The target is the carrier domain of the nonribosomal peptide synthase roqA from Penicillium rubens.

Target sequence: SAKENTLCSVFAEALGCLAINIGPEDGFYDMGGNSLAAIELVARARNHGLEITVADVIRLQNPRKIARCTAESK

Starting minibinder, 80 residues: PSRAERILRRVGRENPQYRGVVPVAIRAARALGDEDPANAAADVFENGTPRQVRKIIRVILMFEDLLPEDVVRYFRRYVQ

Co-folded model of the target and the binder:
Amino acid sequence: SAKENTLCSVFAEALGCLAINIGPEDGFYDMGGNSLAAIELVARARNHGLEITVADVIRLQNPRKIARCTAESK
Amino acid sequence: PSRAERILRRVGRENPQYRGVVPVAIRAARALGDEDPANAAADVFENGTPRQVRKIIRVILMFEDLLPEDVVRYFRRYVQ
């Protein structure tokens, strides 16, 4: 989905890697994420209209689950 | 006080280069209202390089609509 694709892109930006290396089932912390990167992820997602929290990322891990289980910002 | 605030206050006492920015960082952490962003910022101030500190401040500025104006102005000058 477009939301899922956006999340893959912001994962890549926050992790400092290429978007093609981030699939929809790749876990943020499994791919090397940390607390600083998680805050950057949340900020970048917010700029795309996606309101997610660090707790969402910990709970849901990957772009597919996050896209499915979180509401979009209005 | 929160864990993030305790860490930030210690950083300010122990690191003269951060004495001016620490009170502003505490205000930013309070304004954001989420413990995870505040804890991440505190950890970077405690353990990170000056470059990483500037990066976390730039990330915090992405939330500027949630921050007091004087905090935003201070942070912008800090990372210019």

All structures and binding outcomes here were predicted computationally, not measured.

## Variant 1: M62K

Swapped into the starting design, which served as the first reference, M62K impaired predicted binding. In helix 4 of the binder, M62 had rested against target A43 and R44. The lysine variant could not be placed on the target with confidence, so its contacts are unknown. Plausibly, a positive charge was unwelcome beside an arginine, where methionine had offered a neutral packing surface. M62 stayed.

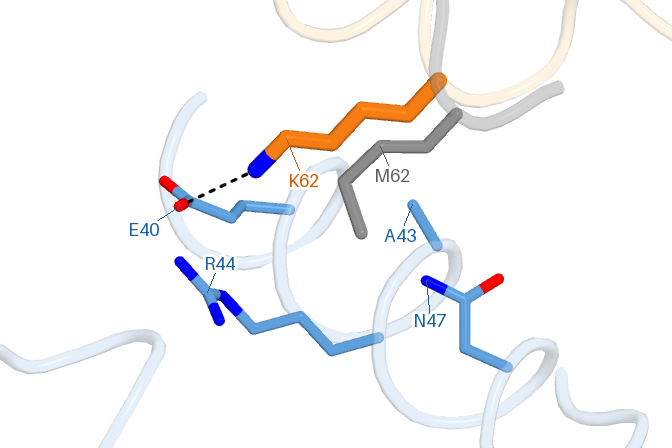
M62K near target E40, A43, R44 and N47, with the old side chain in gray, the new one in orange and target residues in blue. Each close-up shows one of several predicted models, with close polar atoms joined by dashes; some don't hold up in repeat predictions, and the text doesn't count them.

## Variant 2: P37M

The P37M mutant looked like a large improvement in predicted binding. The proline, in binder helix 3, had only grazed target I39. Methionine packed against it properly, and binder I56 now reached I39 as well. A long, flexible nonpolar side chain probably covered this hydrophobic patch better, and removing a proline may also have helped the helix. This variant became the reference.

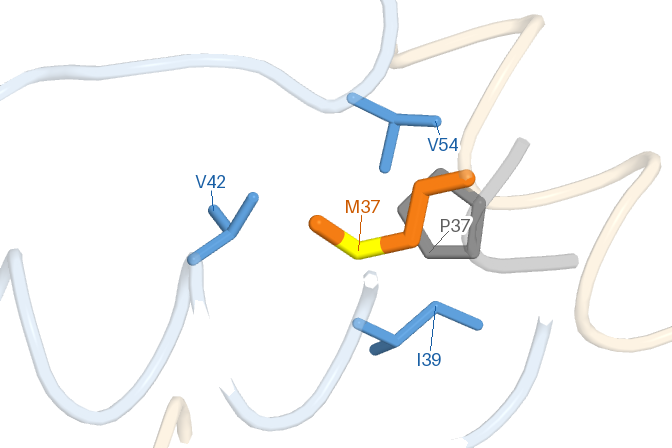
P37M shown with target I39, V42 and V54.

## Variant 3: D36A

D36A left the binder's predicted potency about where it was. The helix 3 aspartate had leaned on target V54. Alanine touched both V54 and A55 of the target, and binder M37 picked up target V42. The added contacts brought no clear benefit, and the carboxylate appeared dispensable. The substitution was not carried forward.

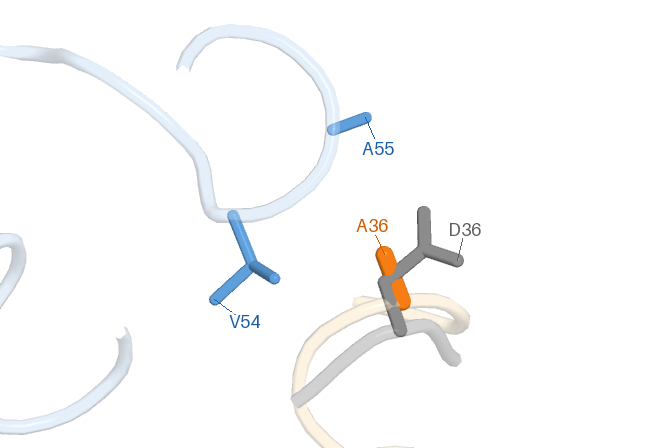
D36A beside target V54 and A55.

## Variant 4: K55Y

Taken on its own, K55Y appeared to disfavor binding strongly in the prediction. K55, in binder helix 4, had done two jobs, lying against target L36 and forming a salt bridge with target E40. Tyrosine packed against both and hydrogen-bonded to E40, but carried no charge. A neutral hydrogen bond from a bulky ring was apparently a poor replacement for the ion pair, and the reference kept its lysine.

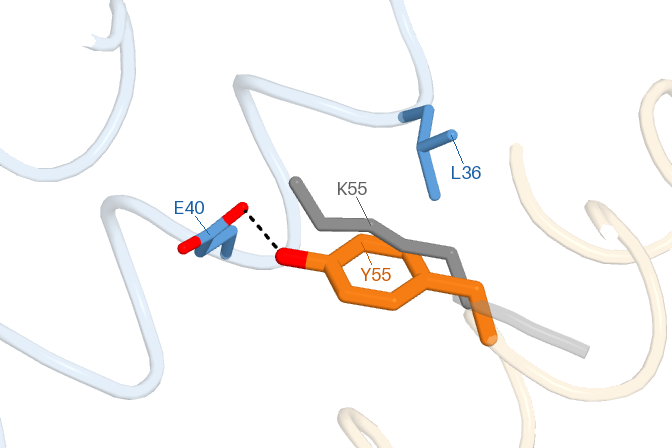
K55Y with target L36 and E40.

## Variant 5: A41G

With the reference as the baseline, A41G raised predicted affinity. Alanine and glycine alike made only glancing contact with target I39 from this helix 3 position. The gains lay elsewhere: binder M37 reached target V42, and binder D43 settled against target S35. Helix 3 may have seated a little differently, but the contacts at position 41 itself did not explain the result. A41G joined P37M in the reference.

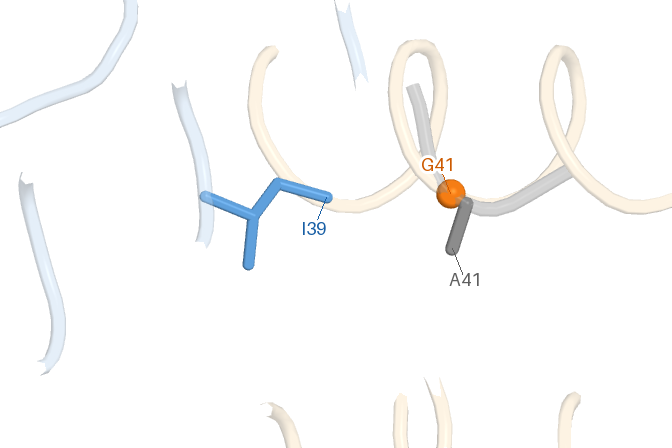
A41G near target I39.

## Variant 6: M37L

The M37L variant came with a loss of predicted affinity. From binder helix 3, methionine had spanned target I39 and V42, whereas leucine held only I39. Both are nonpolar, so the difference probably lay in shape: in this background, the shorter, branched leucine found no second partner on the patch. M37 was retained.

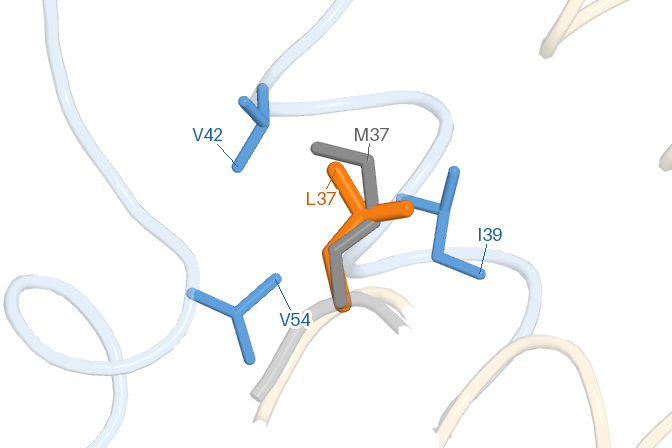
M37L alongside target I39, V42 and V54.

## Variant 7: F63L

Introduced into the reference, F63L severely impaired modelled binding. The ring of F63, in binder helix 4, had covered target V42, A43 and R46. Leucine kept the latter two but lost V42. Farther away, binder D43 lost its packing and hydrogen bond with target S35, and binder Q52 came off target L36. The broad aromatic ring may therefore have helped seat the whole interface in a way the smaller side chain could not. F63 stayed.

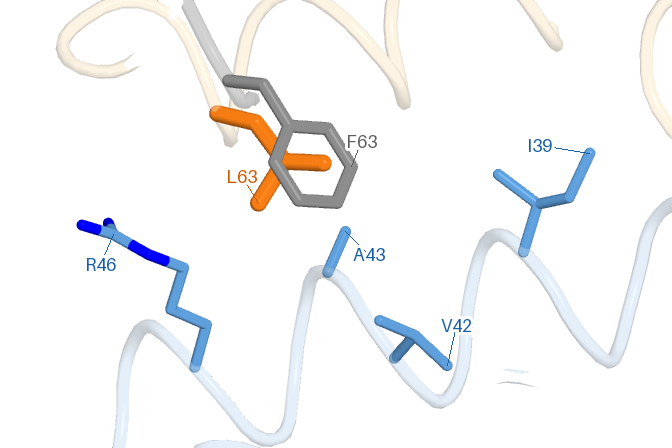
F63L among target I39, V42, A43 and R46.

## Variant 8: K55Y

Now made in the reference carrying A41G, the K55Y mutant looked like a long step backward in predicted binding. Tyrosine again lay against target L36 and E40 and replaced the salt bridge to E40 with a hydrogen bond. This time binder D43 also let go of target S35. A large penalty in both backgrounds pointed to what they shared, most obviously the missing charge pair. The reference was unchanged.

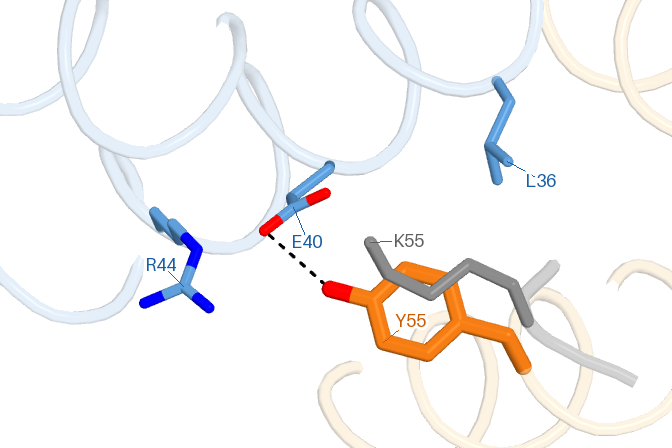
K55Y with target L36, E40 and R44.

## Variant 9: K55I

K55I rendered the binder far less potent in the prediction. Isoleucine preserved the nonpolar contact with target L36 but offered nothing to target E40. Together with the tyrosine variants, this suggested that covering L36 was not enough at this helix 4 position, and that the acidic neighbor needed a positive partner. Lysine, which supplied both an aliphatic stem and a charged tip, was kept.

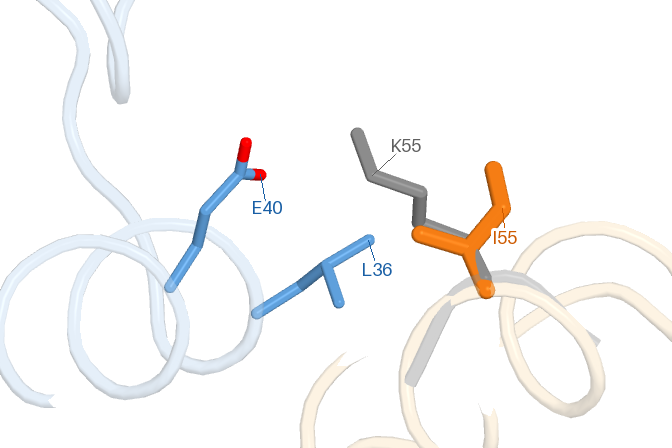
K55I next to target L36 and E40.

## Variant 10: D65Q

By itself, D65Q was predicted to disfavor binding heavily. D65, in binder helix 4, had formed a salt bridge with target R46, while the neutral glutamine found no consistent partner. Binder D36 also lost target A55, and binder D43 lost its hold on target S35. The ion pair seemed to anchor this part of helix 4, with consequences reaching helix 3. The substitution was dropped.

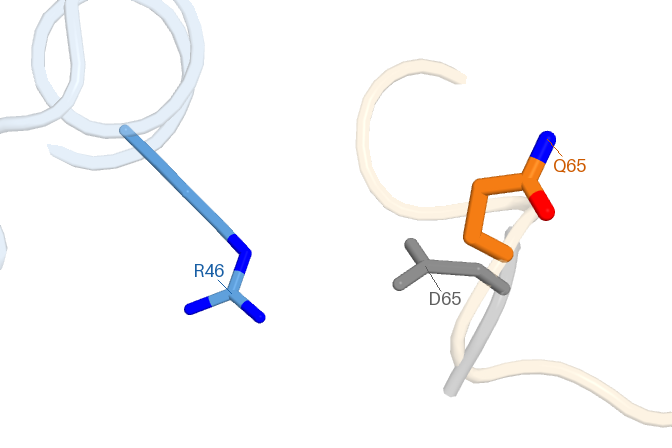
D65Q and target R46.

## Variant 11: D65E

Relative to the reference, D65E lowered computed affinity, though less severely than glutamine had. Glutamate maintained the salt bridge with target R46, yet binder D43 again lost its hydrogen bond and packing with target S35. Charge thus seemed to be only part of the requirement. Accommodating the extra methylene may have shifted the binder slightly, and the shorter aspartate remained in place.

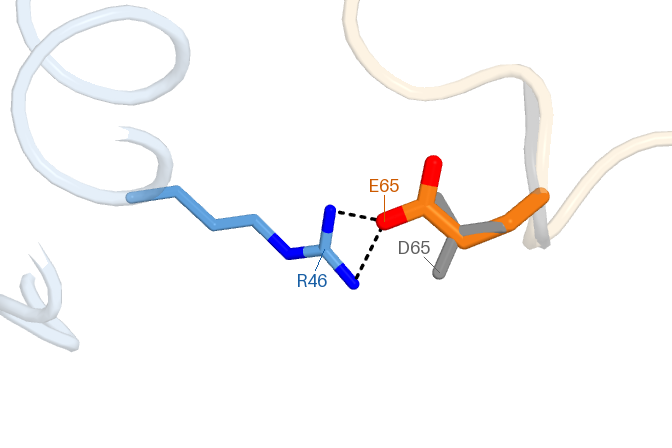
D65E beside target R46.

## Variant 12: V44W

The V44W variant came out roughly level with the reference in predicted affinity. Valine, in binder helix 3, had packed against target L36. Tryptophan did so too and added a hydrogen bond to target S35. However, binder A40 came away from target S35 and I39, and binder D36 from target A55. The large indole may have propped the helix off the surface, cancelling its own gain. V44 was retained.

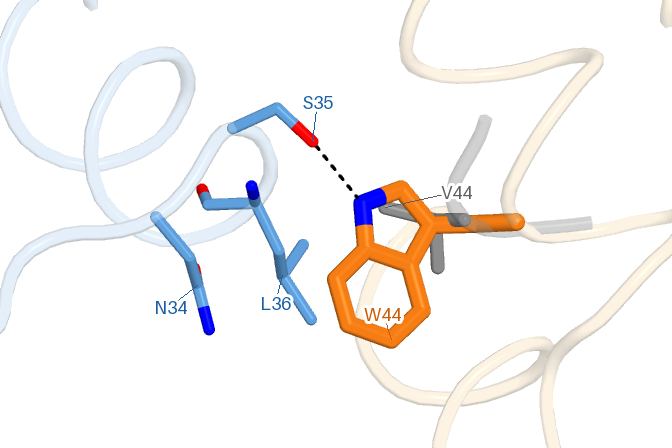
V44W with target N34, S35 and L36.

## Variant 13: I56L

Placed in the reference, I56L boosted predicted binding. Isoleucine, in binder helix 4, had touched target L36 and I39, while leucine touched only L36, so the contacts did not account for the gain. Leucine lacks isoleucine's beta branch and generally suits a helix better, which is one possible reason. I56L was carried forward with P37M and A41G.

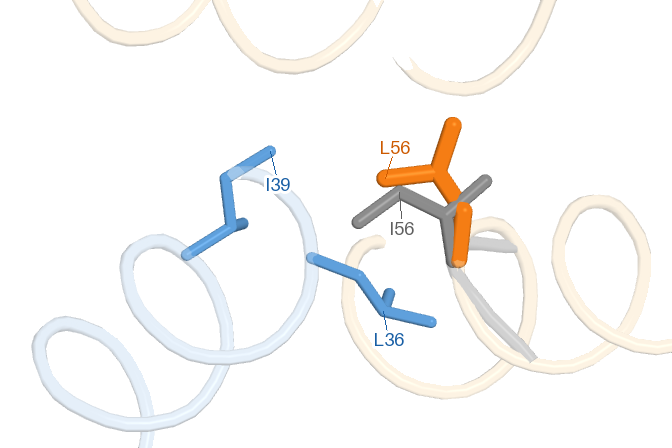
I56L near target L36 and I39.

## Variant 14: G41I

In the prediction, the G41I mutant looked like a wash. Despite its size, isoleucine merely brushed target I39, as glycine had. This argued against reading the earlier A41G gain as a simple need for a small residue in binder helix 3, and left the preference at this position unexplained. The reference kept G41.

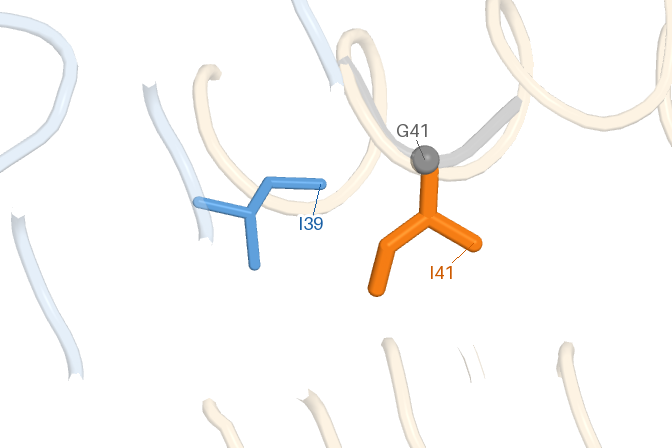
G41I shown with target I39.

## Variant 15: A40S

A40S made the binder much less potent in its computed binding. The alanine, in helix 3, had sat against target S35 and I39. With serine, no reliable arrangement of the complex emerged, so new contacts could not be read. A likely explanation is that a hydroxyl pressed toward the nonpolar I39 would shed water without finding a good hydrogen bond in return. A40 stayed.

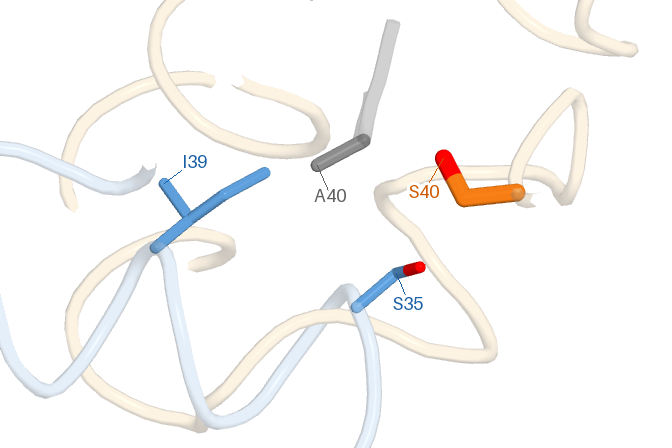
A40S, with the variant laid onto the earlier design's pose, beside target S35 and I39.

## Variant 16: M37L

Made on its own in the reference that now included I56L, M37L appeared about neutral for predicted binding. Leucine again kept target I39 and lost target V42, but this time it also reached target V54. That alternative contact may have offset the loss seen in variant 6, a reminder that one substitution can behave differently in closely related backgrounds. M37 was retained.

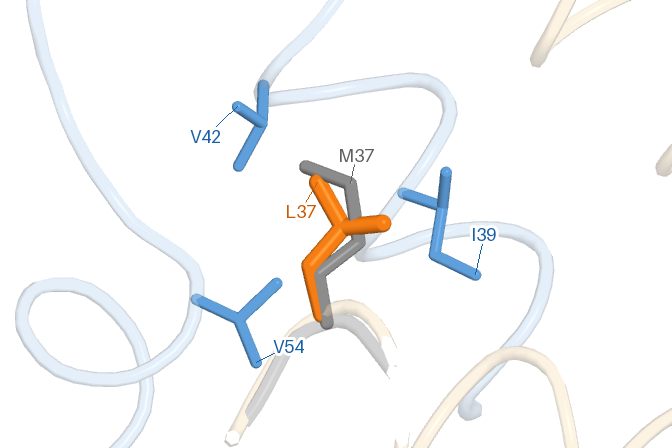
M37L with target I39, V42 and V54.

## The resulting design

The best design overall was variant 13, carrying P37M, A41G and I56L. It was predicted to bind far better than the start, and its interface was modelled with confidence.

Final sequence: PSRAERILRRVGRENPQYRGVVPVAIRAARALGDEDMANAGADVFENGTPRQVRKLIRVILMFEDLLPEDVVRYFRRYVQ

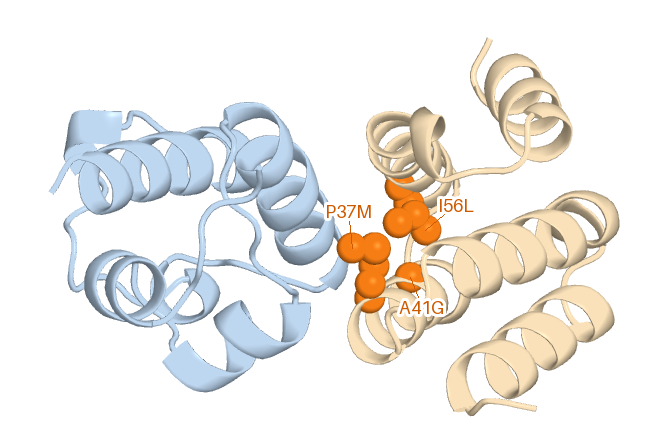
The whole final complex, with the target in pale blue, the binder in pale orange and side chains that differ from the start as orange spheres.

## What this target wants from a binder

The predictions favored nonpolar cover over target L36, I39, V42 and A43, supplied by binder helices 3 and 4, together with complementary charges for target E40 and R46.

On binder helix 4, they favored lysine at 55 to pair with target E40, and aspartate at 65, ahead of the longer glutamate, to pair with target R46. Between these, the preferred residues were leucine at 56, methionine at 62 and the aromatic phenylalanine at 63. Binder Q52, V59 and L66 also lined the interface but were never varied.

On binder helix 3, the predictions favored a small nonpolar alanine at 40 and a long hydrophobic side chain at 37, where methionine was more dependable than leucine. Binder positions 36, 41 and 44 were more forgiving, accepting alanine, isoleucine and tryptophan respectively with little change, although glycine beat alanine at 41.

The changes to avoid in the binder, by these predictions, were removing the charge at 55 or 65, shrinking F63 to leucine, adding a hydroxyl at 40, placing lysine at 62 and returning to proline at 37. Extra contacts alone did not guarantee better predicted binding, and the favored designs kept both salt bridges while covering the hydrophobic patch around target I39 and V42.